# Fitting a nanobody to the loop and helices of an HNH domain

A glutamate sat on a loop of the target, an HNH domain-containing protein. In the starting model, a nanobody met it with an arginine from one side and a stretch of backbone from the other. Beside it lay a helical surface of aromatic residues bordered by lysines. Every structure and outcome described here was computed, and none came from a binding experiment.

Target sequence: MHKQTKATSISKSVKCAVYERDGYRCIICESSQGQPNAHYIARSQGGLGIEENIVTLCPSCHREYDQSDKRATYKEFIRNYLMKKYPAWDENKLIYRKWRF

Starting nanobody: EVQLVESGGGVVQPGRSLRLSCAASGFTILFDSMHWVRQAPGKGLEWIGNIRGVDITNYNPSLKSLVTISRDDSTNTLYLQMNSLRAEDTAIYYCARTGADQVGSVGNLDAIDYWGKGTLVTVSS

In silico complex, binder last:
């Protein structure tokens, strides 16, 4: 397994922590069909599988975030949500980097 | 400082429509869950509905056919459109907020952290 694939994958413990953090619901629409598997910064862009980069989205909101012309608005909402959950949240620390430290 | 100021209340005849406004300052309504709640004379608080995320709305089932909630992000203003008003719709109407970091705001008055002063709507012939 490539180091980036491992770093961007979401562990069981992270999924559990994210799901509990998000009240077991989609953070956008509050649907009980949410799953704690949505990357704020996409895996294809090196987005880490850490709780500061993962949110719970239902299938519908996840699709809108990934594939619609409303992506920017969804991204702003998710960014604001994560910033409120983590006082030291830093978007630049959410990406896999060979040079990190 | 967070402020919510409702307007548009007044006396209206039965069967007419009315739009209430809520001007918000001190925060951006796009990033929070915004609610309308009413209180009729001698009654408790009744949740009307909310708007959250990218224009996702939820309504009290008993009022769903009569009301529409919308917002204008450019003016930071929340709206309540009420149609076919009846005498039983006489109430004080409140604008209210739940921060986006609190999930589970639908129908949950305990999740509200800021309330407006309210605006009175009187439906009278």
């Amino acid at each position: 397994m490539h180091k980036q694939t491992k770093a961007t994958s979401i562990s069981k413990s992270v999924k559990c922590a994210v799901y509990e953090r998000d009240g077991y619901r989609c953070i956008i629409c509050e649907s009980s069909q949410g799953q704690p598997n949505a990357h704020y910064i996409a895996r294809s862009q090196g987005g880490l599988g850490i709780e500061e980069n993962i949110v719970t989205l239902c299938p519908s909101c996840h699709r809108e975030y990934d594939q619609s012309d409303k992506r920017a608005t969804y991204k702003e909402f998710i960014r604001n949500y994560l910033m409120k959950k983590y006082p030291a949240w830093d978007e630049n620390k959410l990406i896999y980097r060979k040079w990190r430290f | 400082e967070v402020q919510l100021v409702e307007s548009g209340g007044g006396v209206v005849q039965p069967g007419r429509s009315l739009r209430l406004s809520c001007a918000a300052s001190g925060f951006t309504i796009l990033f929070d869950s915004m609610h309308w709640v009413r209180q009729a004379p001698g009654k408790g608080l009744e949740w009307i509905g909310n708007i959250r995320g990218v224009d996702i709305t939820n309504y009290n089932p008993s009022l769903k056919s009569l009301v529409t909630i919308s917002r204008d992000d450019s003016t930071n203003t929340l709206y309540l459109q009420m149609n076919s008003l009846r005498a039983e719709d006489t109430a004080i109407y409140y604008c209210a907020r739940t921060g986006a970091d609190q999930v589970g705001s639908v129908g949950n008055l305990d999740a509200i952290d800021y309330w407006g002063k309210g605006t009175l709507v009187t439906v009278s012939s």

Residues are numbered sequentially along each chain, without an antibody numbering scheme. Each round was compared with the template, the best design up to that point.

## The binding loops around E30 and F77

Round 1 made two changes in the nanobody's CDR3, V103P and I112F. V103 had rested against target R25, I27, E30 and Y81, while I112 had no lasting contact. The variant was a far poorer predicted binder and could not be placed reliably on the target. Proline restricts the backbone and removes its amide hydrogen, so it may have distorted the loop, though it was not tested alone.

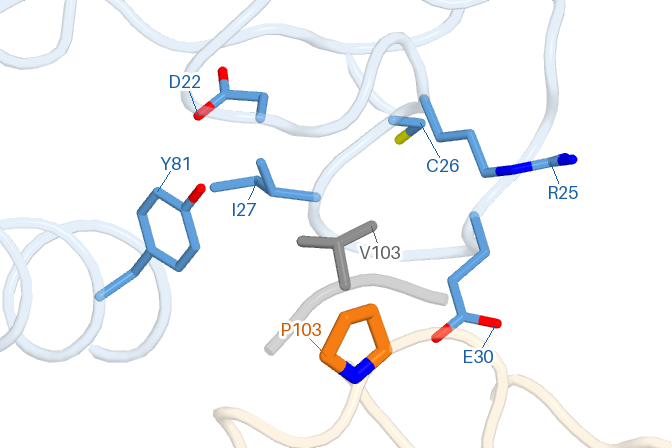
V103P near target R25, I27, E30 and Y81, with the old side chain gray, the new one orange and target residues blue. Here and below, any dashes link polar atoms that lie close in one sampled model; only those that persist from model to model count as bonds in the text.

Round 2 combined F31H, R52W and V103K. In CDR1, F31 had lain against target E76, F77 and N80. In CDR2, R52 had touched target F77, formed a salt bridge with E30 and hydrogen-bonded to the backbone of I27 and I28, beside V103's patch. The changes were predicted to impair binding severely, leaving no dependable pose. Tryptophan cannot reproduce arginine's charge pairing, which was one plausible cause.

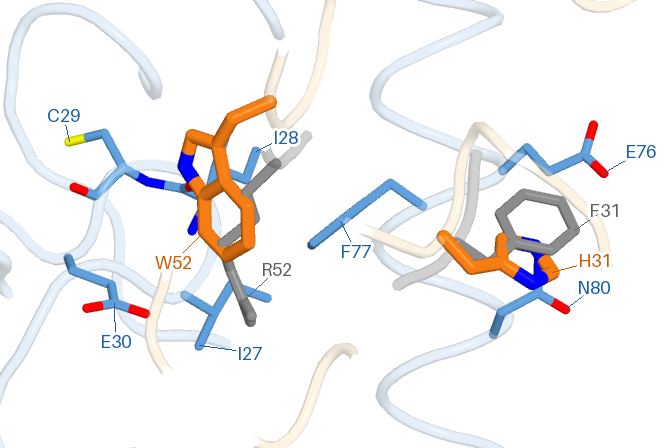
R52W and F31H with target I27, I28, E30, E76, F77 and N80.

Round 3 brought F31S, V54H and S105H. Like F31, V54 had faced a target helix, in its case at T73 and Y74, while S105 had hydrogen-bonded to target E30 through both backbone and side chain. The modelled interface deteriorated sharply, and the nanobody's position became uncertain. Losing nonpolar surface and a small hydrogen-bond donor together may have been too costly.

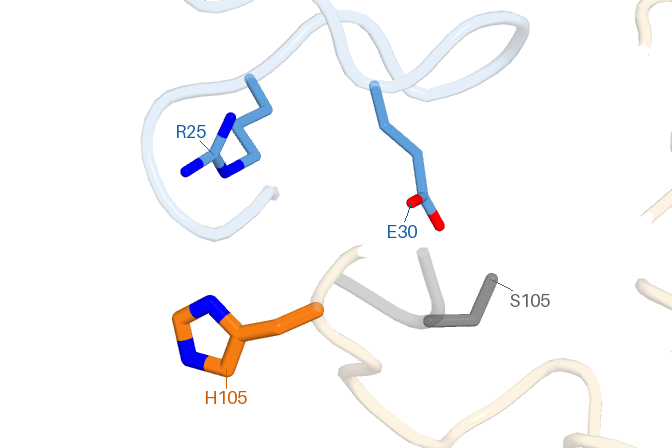
S105H near target R25 and E30, with the variant laid onto the earlier design's pose.

Round 4 tried L30I, F31Y and R52K. L30 had only grazed target T73, E76 and F77, next to F31, and R52 had held the target's E30 loop. The set was predicted to destabilize the complex greatly, and no clear arrangement emerged. Lysine keeps arginine's charge but lacks its broad array of donors, which may have mattered at the target backbone.

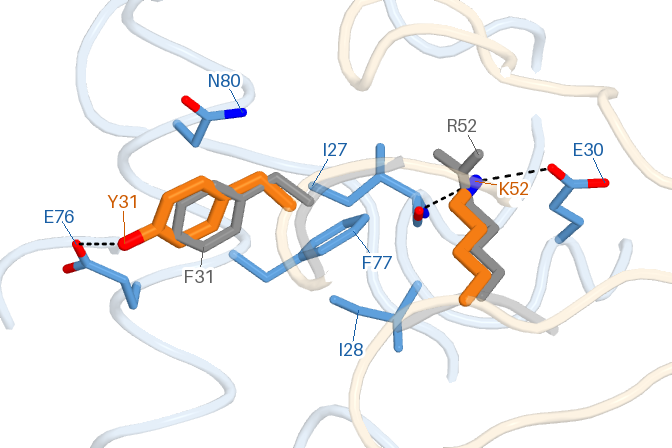
R52K and F31Y beside target I27, I28, E30, E76, F77 and N80.

Round 5 made D32Y, V54F and S105A. D32 had formed a salt bridge with target K84, V54 had touched target T73 and Y74, and S105 had bonded to target E30. Predicted binding diminished steeply. Without a trustworthy pose, the loss could not be assigned to any one change, although alanine has no hydroxyl to offer E30.

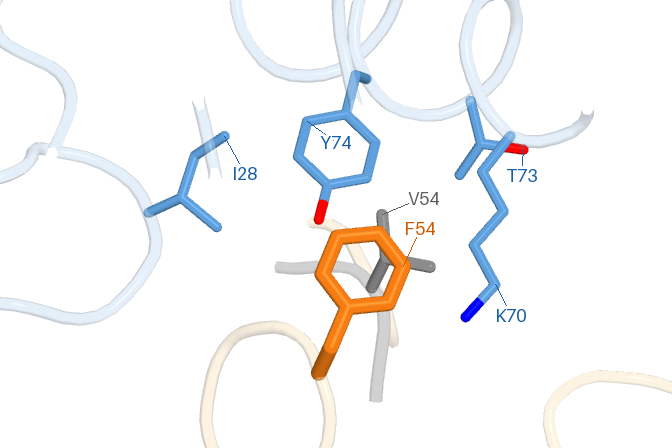
V54F among target I28, K70, T73 and Y74.

## The aromatic face of the helix

Round 6 changed a single CDR3 residue, A100I, where alanine had reached only target F77. The variant was a far better predicted binder and became the template. Isoleucine kept that contact and extended to target N80 and Y81, probably covering nonpolar surface that a methyl group could not. The gain came even though binder D32 lost its salt bridge to target K84.

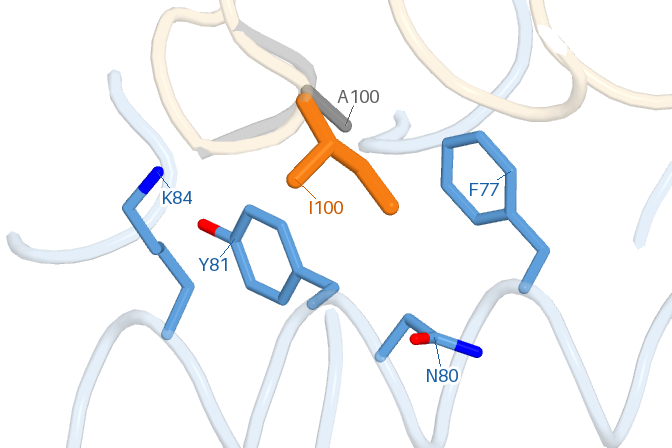
A100I against target F77, N80, Y81 and K84.

Round 7 combined G53I, V54F and G104N. G53 had brushed target I28 and F77, V54 had met T73 and Y74, and G104 had made a backbone hydrogen bond to E30. The modelled interface improved, and all three changes were carried forward. I53 settled against target T73 and F77, and F54 spanned I28, K70, T73 and Y74. N104 only skimmed target R25 and E30, while binder V103 gained target D22. Fuller CDR2 packing seemed the likeliest reason, though no change was isolated. V54F had also appeared in round 5, a reminder that a group's result need not describe each member.

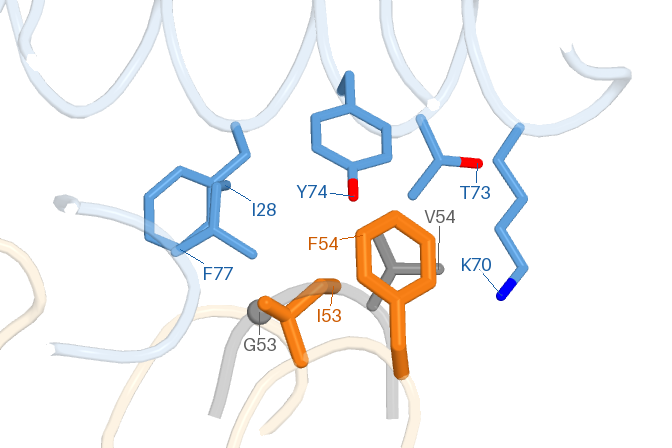
V54F and G53I with target I28, K70, T73, Y74 and F77.

Round 8, F54Y, added a hydroxyl to the ring lying among target I28, K70, T73 and Y74. This was predicted to impair binding greatly. Tyrosine hydrogen-bonded to T73 but left I28. Elsewhere, binder F31, V103 and V106 lost their links to target N80, R25 and E30, respectively. Accommodating the hydroxyl may have shifted the nanobody, costing more than the new bond returned.

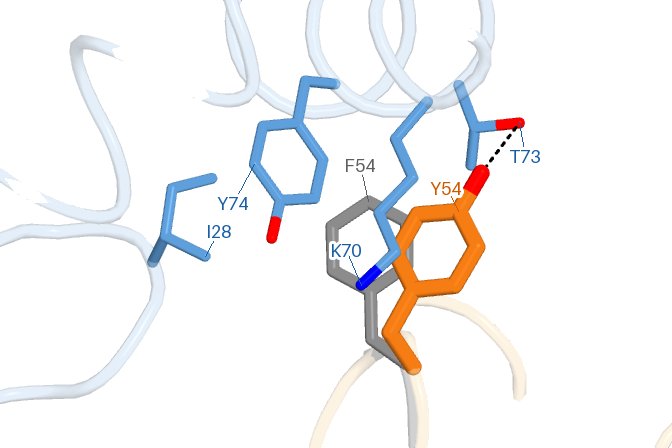
F54Y beside target I28, K70, T73 and Y74.

## CDR3 between the lysines and the target loop

Round 9 paired D101A with V106T. D101 had leaned on target K84 and made a backbone hydrogen bond to K85, and V106's backbone had bonded to target E30. The pair was predicted to stabilize the complex and joined the template. A101 kept the aspartate's contacts, while T106 added a side-chain hydrogen bond to E30. Binder V103 traded target R25 and I27 for G23, whose backbone also bonded to binder N104. The new hydroxyl or the resettled loop could have explained the gain.

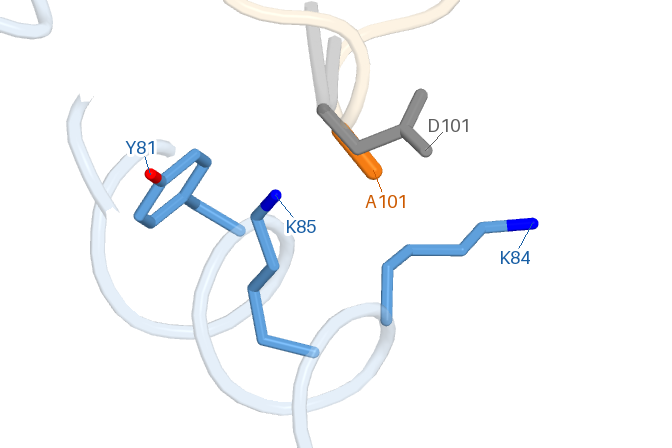
D101A near target Y81, K84 and K85.

Round 10 introduced R52Y, A101Q and V103R. R52 had gripped target I27, I28 and E30, A101 had met K84 and K85, and V103 had nestled against D22, G23 and Y81. The result was a much poorer predicted binder. Y52 bonded to the backbone of target C29 but lost the arginine's salt bridge and hydrogen bonds. R103 reached the backbone of target I27, Q101 slipped off K84, and CDR3 let go of G23. The replacement bonds apparently did not make up for the original network.

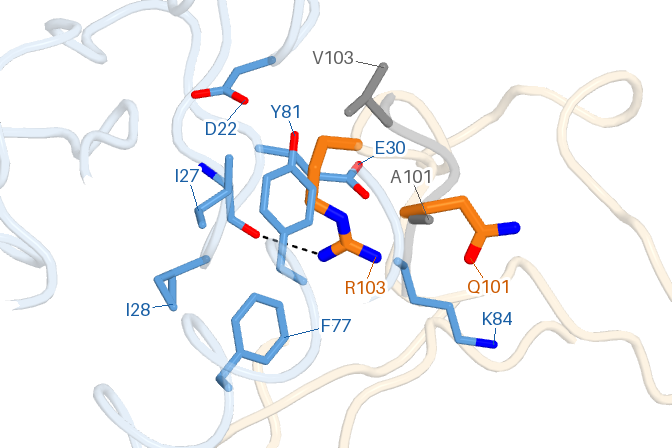
V103R and A101Q with target D22, I27, E30, Y81 and K84.

## CDR1 and CDR2 along the helix

Round 11 made I53T, at a residue that by then touched target I28, T73 and F77. The change was predicted to diminish binding. Threonine retained only F77, and several CDR3 contacts shifted or disappeared. Both side chains are branched, so the site probably favored isoleucine's greater reach and nonpolar character.

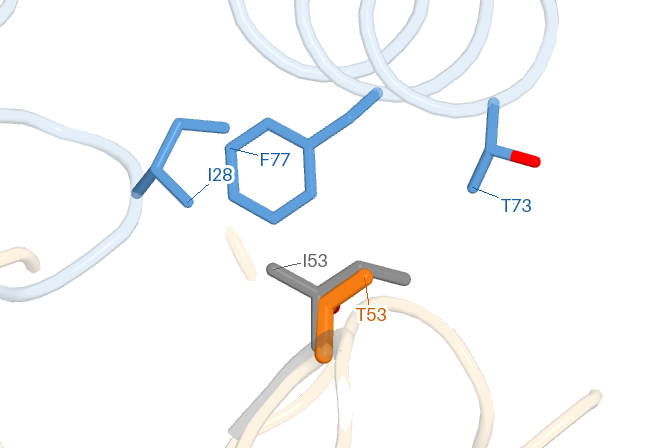
I53T among target I28, T73 and F77.

Round 12 tested F31M, where the ring had covered target E76, F77 and N80. Predicted binding was essentially unchanged, and the template kept phenylalanine. Methionine held E76 and F77 while missing N80, suggesting that a flexible hydrophobic chain could do much of the ring's work.

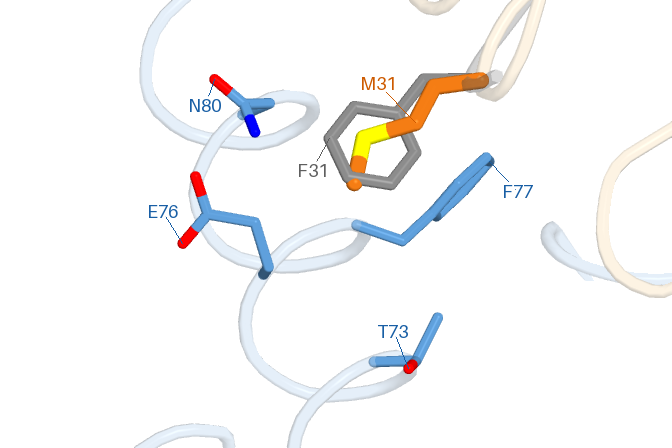
F31M against target T73, E76, F77 and N80.

Round 13, F54W, enlarged the ring that contacted target I28, K70, T73 and Y74. The modelled interface deteriorated markedly. Tryptophan reached the same residues, but neighboring binder I53 lost target I28 and T73, and binder V103 lost target G23. Together with F54Y, this suggested a space with little room for anything larger than phenylalanine.

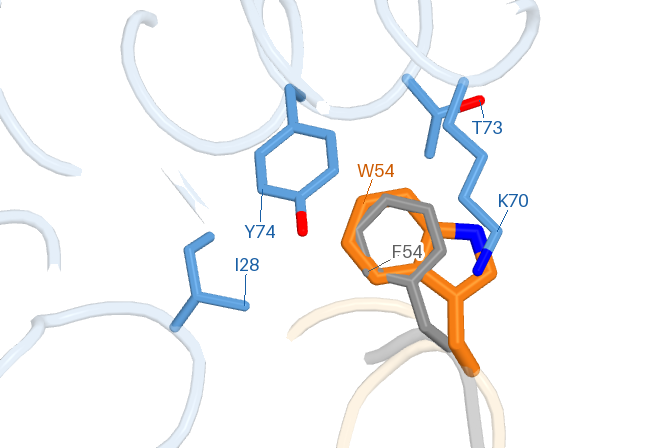
F54W with target I28, K70, T73 and Y74.

Round 14 placed tyrosine in each CDR through F31Y, R52Y and V103Y. The old residues had engaged, in turn, the target helix around F77, the E30 loop, and the patch of D22, G23 and Y81. The trio was predicted to destabilize the complex severely, with no convincing placement on the target. As in every round that replaced R52, other changes came along, so the arginine's importance remained an inference.

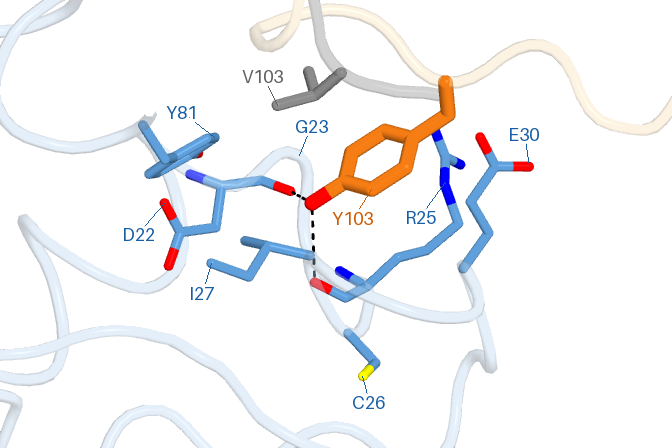
V103Y near target D22, G23, I27, E30 and Y81.

## The surface around Y81 and K84

Round 15 tried I100Y, where isoleucine now lay across target F77, N80, Y81 and K84. The variant was about as good a predicted binder, and isoleucine stayed. Tyrosine kept all those partners except K84, while binder F31 lost target N80. This position seemed to benefit from bulk without demanding an exact shape.

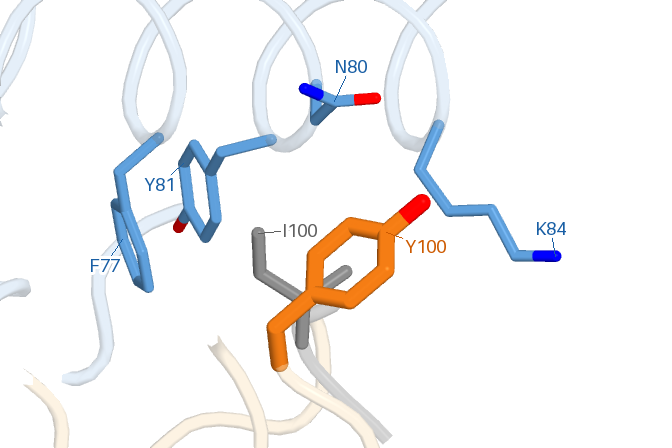
I100Y against target F77, N80, Y81 and K84.

Round 16 combined I100E, on that same patch, with S105Q, where serine had bonded to target E30. Together they were predicted to impair binding heavily. E100 touched only target K84, and Q105 kept just the backbone bond to E30. Binder D32 regained its salt bridge with K84, but CDR3 loosened at target G23. A charged side chain probably suited the aromatic surface badly, though losing serine's hydroxyl may also have contributed.

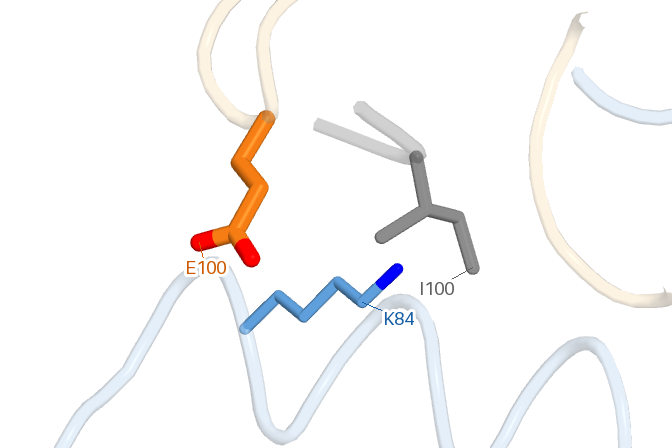
I100E beside target K84, with the old binder laid onto the new pose.

Round 17 made D32Y and A101D. D32 had no persistent partner, while A101 had contacted target K84 and K85. The variant was a poorer predicted binder. Y32 found no steady partner either, and D101 lay against both lysines without forming a salt bridge. Binder V103 moved back to target R25 and I27, N104 lost its bond to target G23, and F31 left target N80. This partly reversed round 9, hinting that position 101 influenced how CDR3 sat, although neither round isolated it.

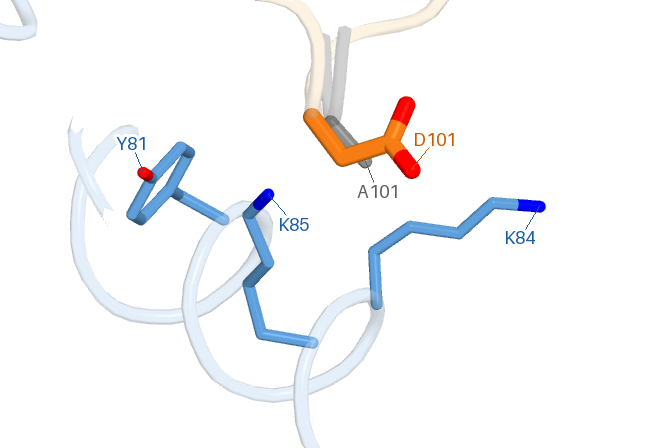
A101D near target Y81, K84 and K85.

## The whole interface

The best design of the series was the template from round 9, carrying G53I, V54F, A100I, D101A, G104N and V106T. It was a far better predicted binder than the start, with a confidently modelled interface.

Final nanobody: EVQLVESGGGVVQPGRSLRLSCAASGFTILFDSMHWVRQAPGKGLEWIGNIRIFDITNYNPSLKSLVTISRDDSTNTLYLQMNSLRAEDTAIYYCARTGIAQVNSTGNLDAIDYWGKGTLVTVSS

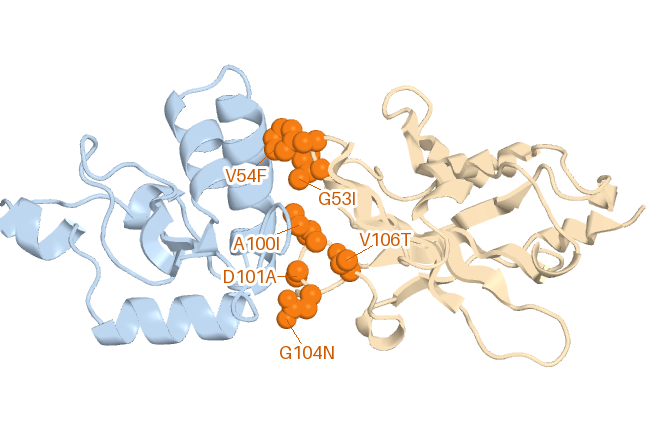
The final complex, with the target pale blue, the binder pale orange and side chains that differ from the start shown as orange spheres.

Over the target's Y74, F77 and Y81, the predictions favored well-fitted hydrophobic side chains. Binder position 100 gave the clearest evidence, with isoleucine far ahead of alanine and tyrosine comparable to isoleucine. Position 53 preferred isoleucine to threonine, position 54 strongly preferred phenylalanine to larger rings, and position 31 accepted phenylalanine or methionine.

Around target E30, the favored design offered hydrogen-bond donors: arginine at binder position 52 and small hydroxyl side chains at 105 and 106. Binder A101, V103 and N104 completed the contact from target K85 across to G23. These preferences were less certain, because they came from grouped changes.

The predictions argued against tyrosine or tryptophan at binder position 54 and, more tentatively, against an acidic residue at 100 or replacing R52, V103 or S105. They gave no support to gaining a hydrogen bond or salt bridge at the expense of the surrounding packing.